Biochemist: The target is putative xanthine dehydrogenase subunit A, possibly a single domain of it: MTGTFFDLDPLMTAEAWRKGGRDVAIATVIETWGSAPRPAGSHLVIDRDGNFEGSVSGGCVEGAVIAEALDVIADGQAKMLEFGVADETAWRVGLSCGGRIRVYVERLD

The starting binder is a nanobody: QLQLVESGGGLVQAGGSMRLSCAASRNADLNFMGWHRQAPGKQRELVAKIFYEEPSYADSVKGRFTISRDNTKNTVYLQMNSLKVEDTAVYYCAAFDEDYRKFYWGQGTQVTVSS

Where do they meet?

Structural biologist: Mainly along the target's helix from Val61 to Ala74, the glycine-rich loop before it, and nearby Phe52 and Phe83. All three nanobody CDRs and some framework residues take part. Numbering is sequential along each chain, not an antibody scheme. The structures are models, and every binding verdict is predicted from them rather than measured.

Biochemist: What's the likely effect of asparagine in place of the binder's Asp29, with lysine in place of Glu98?

Structural biologist: Asp29 has no stable partner, and Glu98 rests on target Gly59. Likely a gain in binding, so both mutations are kept. Lys98 meets target Cys60, Asn29 stays free, and binder Arg101 trades target Phe52 and Gly54 for Gly58. Shedding negative charge may suit this acidic site, though neither mutation can be credited alone.

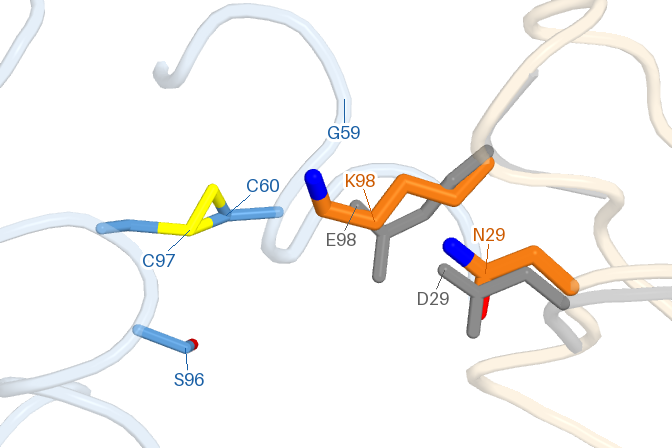
Lysine in place of Glu98 and asparagine in place of Asp29, old side chains gray and new ones orange, with target Gly59, Cys60 and Ser96 in blue. Each close-up shows one of several predicted models, with close polar atoms joined by dashes; the text follows the consensus of the predictions, so the two can differ.

Biochemist: Valine in place of Phe32, with glutamate in place of Tyr52, would impair recognition. True?

Structural biologist: Phe32 covers target Gly63, Ala64 and Ala67; Tyr52 touches target Val93 and hydrogen-bonds to the Cys60 backbone. Not true; predicted recognition stays about steady, and neither mutation is kept. Val32 misses Ala67, while Glu52 bonds to target Ser96, so losses and gains may cancel.

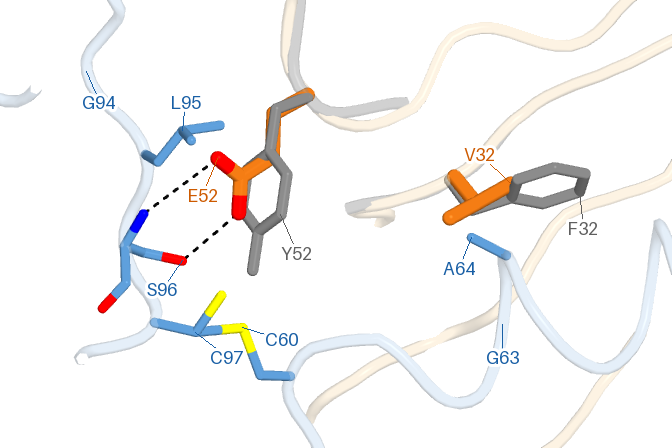
Valine in place of Phe32 and glutamate in place of Tyr52, with target Gly63, Ala64 and Ser96.

Biochemist: Were the binder to carry leucine in place of Phe51, how would it fare?

Structural biologist: This CDR2 residue sits against target Val61, Ala64 and Phe83. Likely better than the best design so far, and leucine stays. It reaches the same partners, and binder Lys49 now meets Ala64. A smaller, more flexible hydrophobic side chain probably lets its neighbours settle closer.

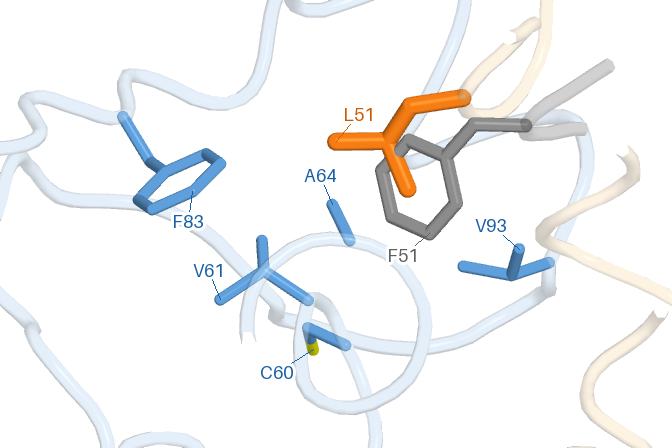
Leucine in place of Phe51, with target Val61, Ala64 and Phe83.

Biochemist: What verdict would you give histidine in place of Asn31, plus threonine in place of Leu51?

Structural biologist: Asn31, in CDR1, hydrogen-bonds to the target backbone at Gly59 and Cys60; Leu51 occupies that hydrophobic patch. Very unfavourable; predicted binding drops sharply. The mutant cannot be placed reliably, so I can only infer that histidine spoils the bonding geometry, threonine underfills the patch, or both.

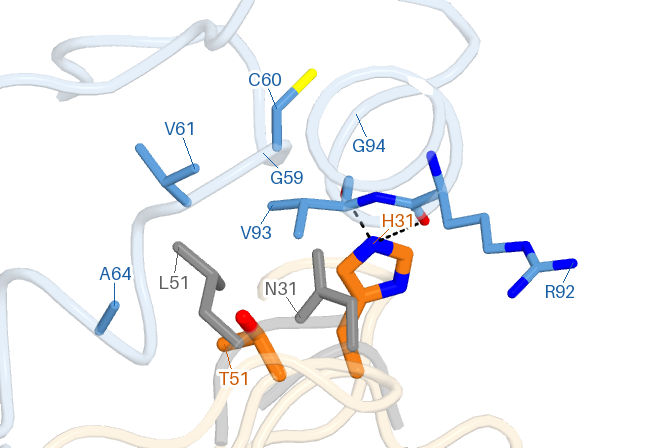
Histidine in place of Asn31 and threonine in place of Leu51, with target Gly59, Cys60 and Val61.

Biochemist: How would tyrosine in place of Arg101 and proline in place of Phe103 change engagement?

Structural biologist: In the current model, Arg101 touches target Phe52 and bonds to the Gly54 backbone, while Phe103 lies on target Gly63 and Ile66. The mutations greatly weaken predicted engagement. The binder shifts, and neither new residue holds a contact. Proline may distort CDR3 as well as removing a ring from the helix surface.

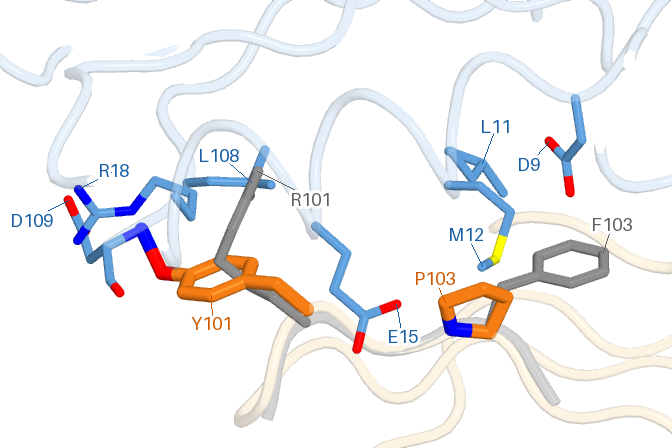
Tyrosine in place of Arg101 and proline in place of Phe103, the earlier binder overlaid on the mutant's pose, with target Leu11, Met12 and Glu15.

Biochemist: Which direction does binding move with tryptophan in place of Phe32 and histidine in place of Tyr52?

Structural biologist: Phe32 lies on the target helix, and Tyr52 now touches target Thr89 and Val93. Steeply downward, by prediction. Trp32 keeps the helix contacts and His52 meets target Cys60 and Val93, but binder His36, Leu46 and Lys49 lose packing against the helix. The larger ring may prop them away, although histidine could contribute.

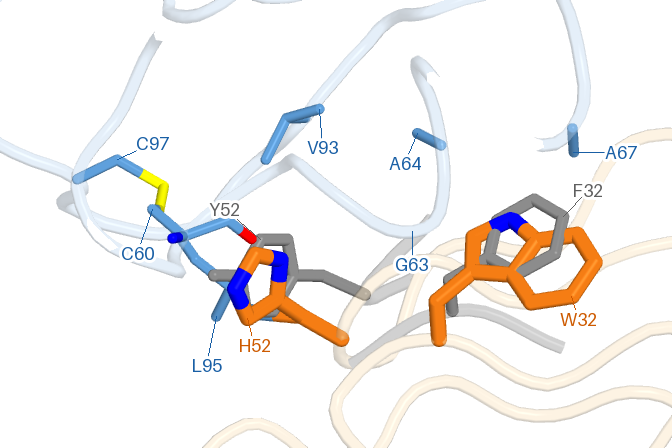
Tryptophan in place of Phe32 and histidine in place of Tyr52, with target Cys60, Ala64, Ala67 and Val93.

Biochemist: What should we expect from phenylalanine in place of Leu51, with serine in place of Lys98?

Structural biologist: Leu51 contacts target Val61, Ala64 and Phe83; Lys98 contacts target Gly59 and Cys60. Likely a loss in binding. Phe51 keeps leucine's partners, but binder Lys49 leaves Ala64, and Ser98 only grazes Gly59. That fits the earlier preference for leucine.

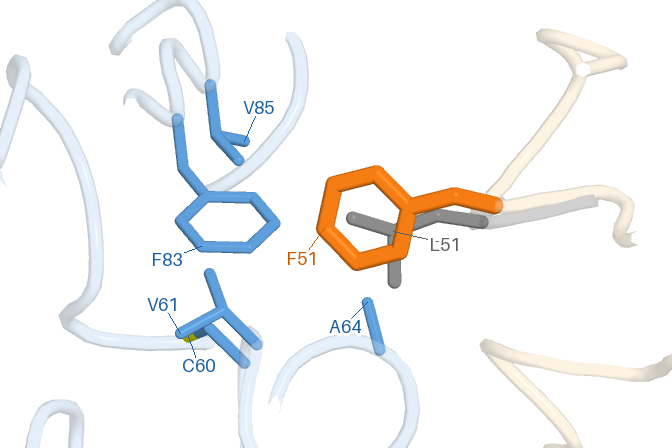
Phenylalanine in place of Leu51, with target Val61, Ala64 and Phe83.

Biochemist: Arginine in place of Phe32, with methionine in place of Phe103, would impair recognition. True?

Structural biologist: Both rings lie on the target helix, sharing Gly63. True; predicted recognition is severely impaired. No dependable arrangement emerges, but burying a charge against glycine and alanines would plausibly be costly, and methionine lacks a flat face.

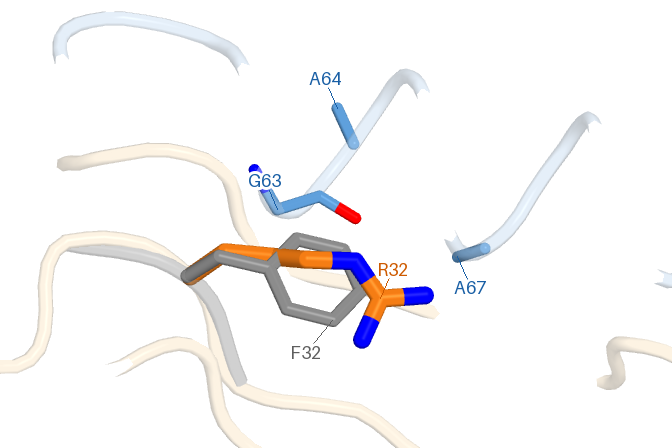
Arginine in place of Phe32, overlaid on the earlier design's pose, with target Gly63, Ala64 and Ala67.

Biochemist: How would a mutant fare with asparagine in place of Lys102 and leucine in place of Phe103?

Structural biologist: Lys102 only brushes target Phe52, whereas Phe103 presses on target Gly63 and Ile66. Likely far worse than the best design so far, with no trustworthy model of the complex. I suspect the lost ring, given its closer contact, but the mutations aren't separated.

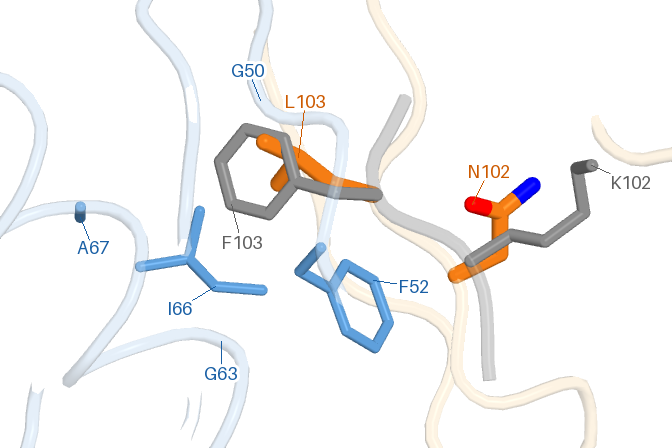
Asparagine in place of Lys102 and leucine in place of Phe103, with target Phe52, Gly63 and Ile66.

Biochemist: Your verdict on phenylalanine in place of Leu51, with aspartate in place of Glu53?

Structural biologist: Leu51 fills the patch by target Val61; Glu53 has no lasting contact. Unfavourable; predicted binding goes down. Phe51 occupies the same patch and Asp53 stays free, while binder His36 and Lys49 lose helix packing. Again, the ring seems the poorer fit.

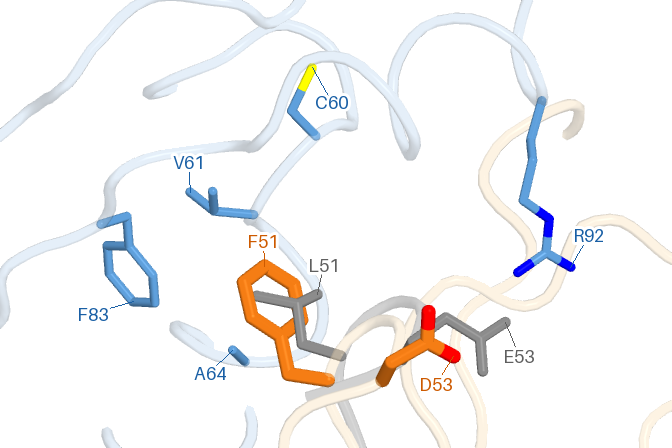
Phenylalanine in place of Leu51 and aspartate in place of Glu53, with target Val61, Ala64 and Phe83.

Biochemist: How would valine in place of Lys98 and phenylalanine in place of Arg101 alter engagement?

Structural biologist: Lys98 lies against target Gly59 and Cys60, and Arg101 against target Phe52 and the Gly54 backbone. The mutations strengthen predicted engagement, and both carry forward. Val98 meets target Leu95, while Phe101 spreads over target Phe52, Gly58, Gly59 and Glu62. Glycines leave backbone exposed for a flat ring to cover, which may outweigh the lost hydrogen bond, though valine could share the credit.

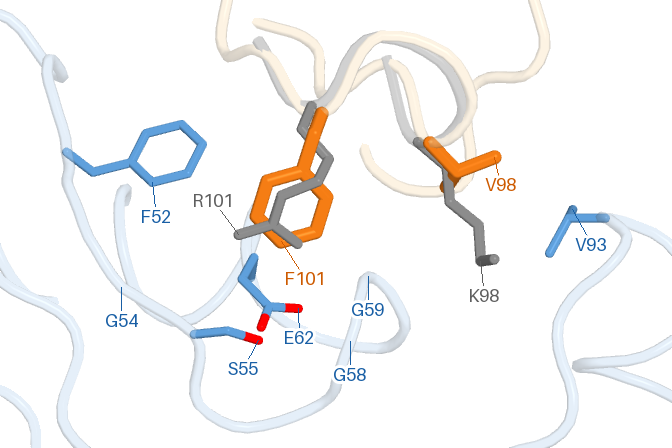
Valine in place of Lys98 and phenylalanine in place of Arg101, with target Phe52, Gly58, Gly59 and Glu62.

Biochemist: Which way does binding move with isoleucine in place of Phe32?

Structural biologist: Phe32 spans target Gly63, Ala64 and Ala67. Far downward, in the prediction. Ile32 misses Ala67, and binder Asn29 and Gln43 lose hydrogen bonds they had acquired to target Val93 and Ala74. Isoleucine may seat poorly here. Yet valine also missed Ala67 and was tolerated alongside Glu52 in an earlier design, so that contact alone doesn't explain it.

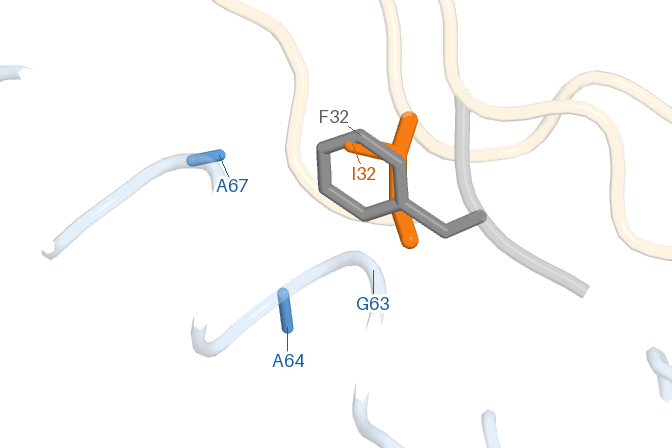
Isoleucine in place of Phe32, with target Gly63, Ala64 and Ala67.

Biochemist: What's the likely effect of lysine in place of Asn31 and glutamine in place of Phe96?

Structural biologist: Asn31 bonds to the target loop's backbone; Phe96 nestles among target Phe52, Gly59, Glu62, Gly63 and Ile66. Likely a large loss. The mutant's placement is too uncertain to read contacts, but it probably sacrifices both a polar anchor and central hydrophobic packing.

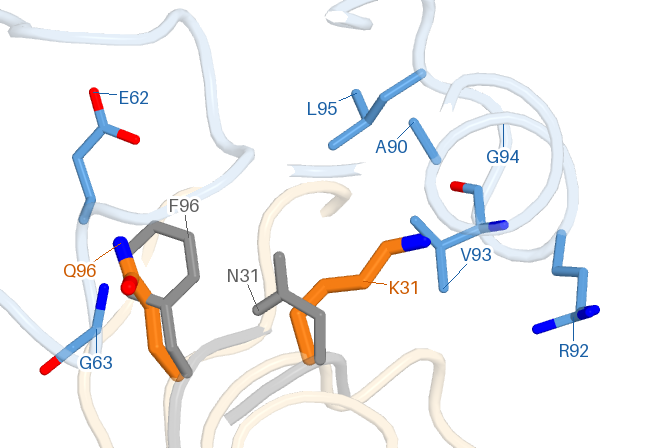
Lysine in place of Asn31 and glutamine in place of Phe96, overlaid on the earlier design's pose, with target Glu62, Gly63 and Val93.

Biochemist: Tyrosine in place of Phe32 would impair recognition. True?

Structural biologist: Phe32's target partners are still Gly63, Ala64 and Ala67. Not true; recognition is expected to hold about steady, and phenylalanine stays. Tyrosine covers the same residues, suggesting that the ring does the work and the hydroxyl adds little.

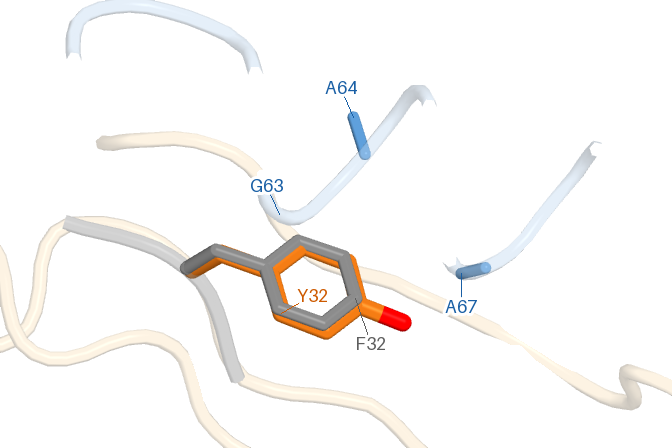
Tyrosine in place of Phe32, with target Gly63, Ala64 and Ala67.

Biochemist: Were the binder to carry leucine in place of Tyr52 and arginine in place of Phe101, how would it compare?

Structural biologist: Tyr52 now bonds to the target's Cys60 backbone and touches Val85, Thr89 and Val93; Phe101 covers the glycine-rich loop. Likely worse than the best design so far. Leu52 loses Cys60, and Arg101 bonds to target Gly54 but uncovers Gly58, Gly59 and Glu62. Either loss could matter.

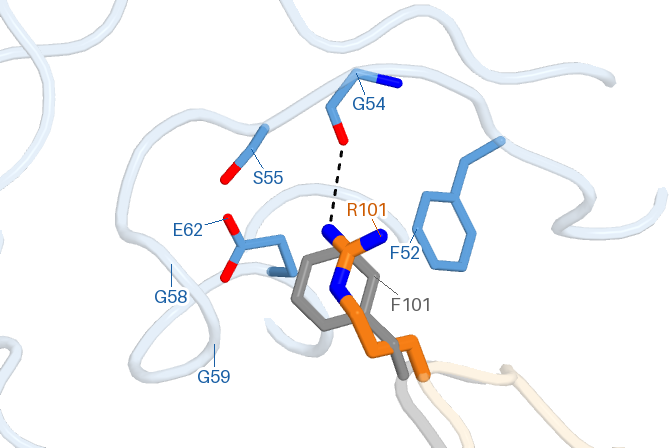
Arginine in place of Phe101, with target Phe52, Gly54, Gly58 and Glu62.

Biochemist: What verdict for glutamine in place of Phe32, with tryptophan in place of Lys102?

Structural biologist: Phe32 shields target Gly63, Ala64 and Ala67, while Lys102 hardly reaches target Phe52. Strongly unfavourable; computed binding falls a long way. The model gives no reliable placement. A polar amide probably suits that nonpolar helix face poorly, though the bulky tryptophan could also interfere.

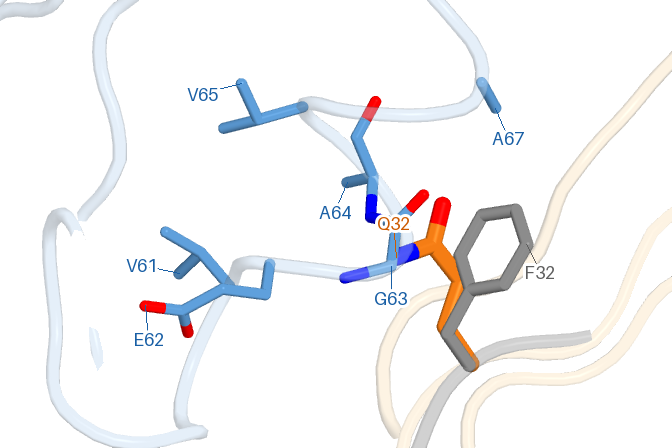
Glutamine in place of Phe32, overlaid on the earlier design's pose, with target Gly63, Ala64 and Ala67.

Biochemist: How would tryptophan in place of Phe96, with arginine in place of Phe101, change engagement?

Structural biologist: Both phenylalanines touch target Phe52, Gly59 and Glu62. The mutations weaken modelled engagement. Trp96 keeps most partners but loses Gly59, and Arg101 merely skims target Phe52 and Ser55. Poorer coverage of the loop is again a plausible cause.

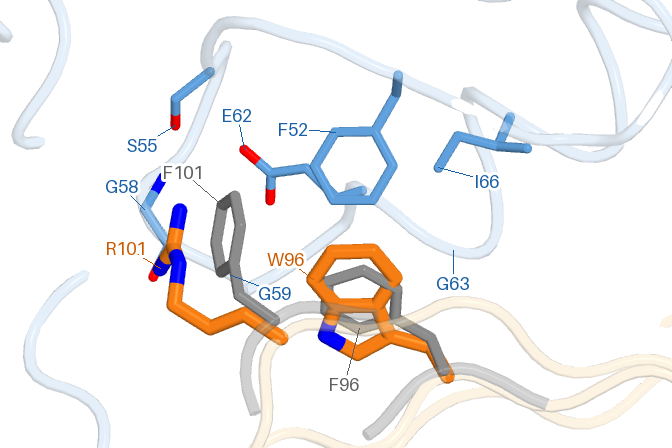
Tryptophan in place of Phe96 and arginine in place of Phe101, with target Phe52, Ser55, Gly59 and Glu62.

Biochemist: Where does binding go with glutamine in place of Phe32 and tyrosine in place of Leu51?

Structural biologist: Both old residues touch target Ala64, with Phe32 extending to Ala67 and Leu51 to Val61 and Phe83. Predicted binding goes sharply downward. Gln32 falls short of Ala67. Tyr51 reaches target Val85 and bonds to the Cys60 backbone, but binder Tyr52 loses its own bond there. So tyrosine may merely displace its neighbour while the helix loses cover.

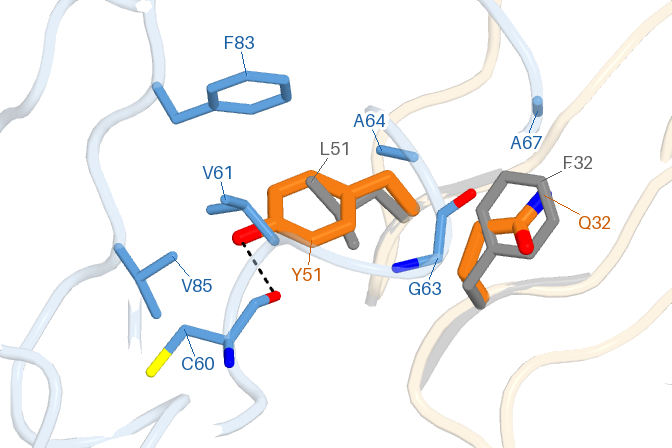
Glutamine in place of Phe32 and tyrosine in place of Leu51, with target Cys60, Ala64, Ala67 and Val85.

Biochemist: What's the likely effect of valine in place of Phe32 and histidine in place of Phe103?

Structural biologist: Together these phenylalanines cover target Gly63, Ala64, Ile66 and Ala67. Likely a heavy loss in binding. Neither replacement keeps a stable contact, and binder Leu51 and Tyr52 lose packing on target Val61 and Cys60, respectively. Giving up both hydrophobic rings probably loosens the hold on the helix.

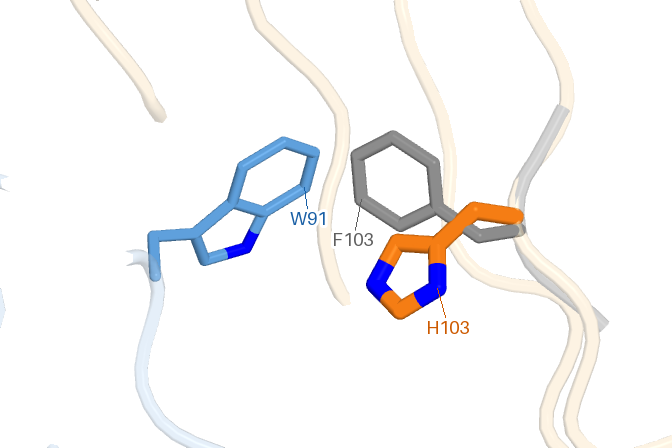
Histidine in place of Phe103, the earlier binder overlaid on the mutant's pose, with target Trp91.

Biochemist: Which design comes out best overall?

Structural biologist: The one with asparagine in place of Asp29, leucine in place of Phe51, valine in place of Glu98 and phenylalanine in place of Arg101. Its interface is modelled with confidence, and it is predicted to bind far better than the start. Its sequence is: QLQLVESGGGLVQAGGSMRLSCAASRNANLNFMGWHRQAPGKQRELVAKILYEEPSYADSVKGRFTISRDNTKNTVYLQMNSLKVEDTAVYYCAAFDVDYFKFYWGQGTQVTVSS

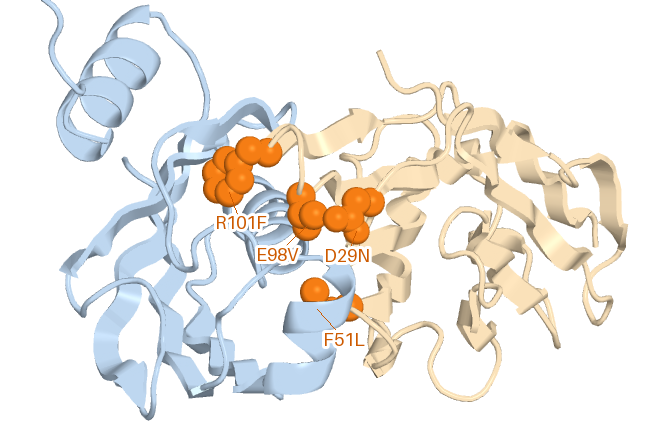
The whole final complex, target pale blue and binder pale orange, with side chains that differ from the start as orange spheres.

Biochemist: So what does this target want from a binder?

Structural biologist: The predictions favour flat hydrophobic rings over its glycines and alanines: phenylalanine or tyrosine at binder position 32, and phenylalanine at 96, 101 and 103. They prefer leucine at 51, and valine at 98 alongside Phe101. Binder Asn29, Asn31 and Tyr52 supply hydrogen bonds to target backbone, Lys49 forms a salt bridge with target Glu68, and framework residues including Leu46 and Trp105 hold the helix's far end.

They disfavour isoleucine at 32 and a ring at 51. With less certainty, because the mutations came in pairs, they also argue against tryptophan, arginine or glutamine at 32, a return to arginine at 101, and replacing Asn31, Phe96 or Phe103.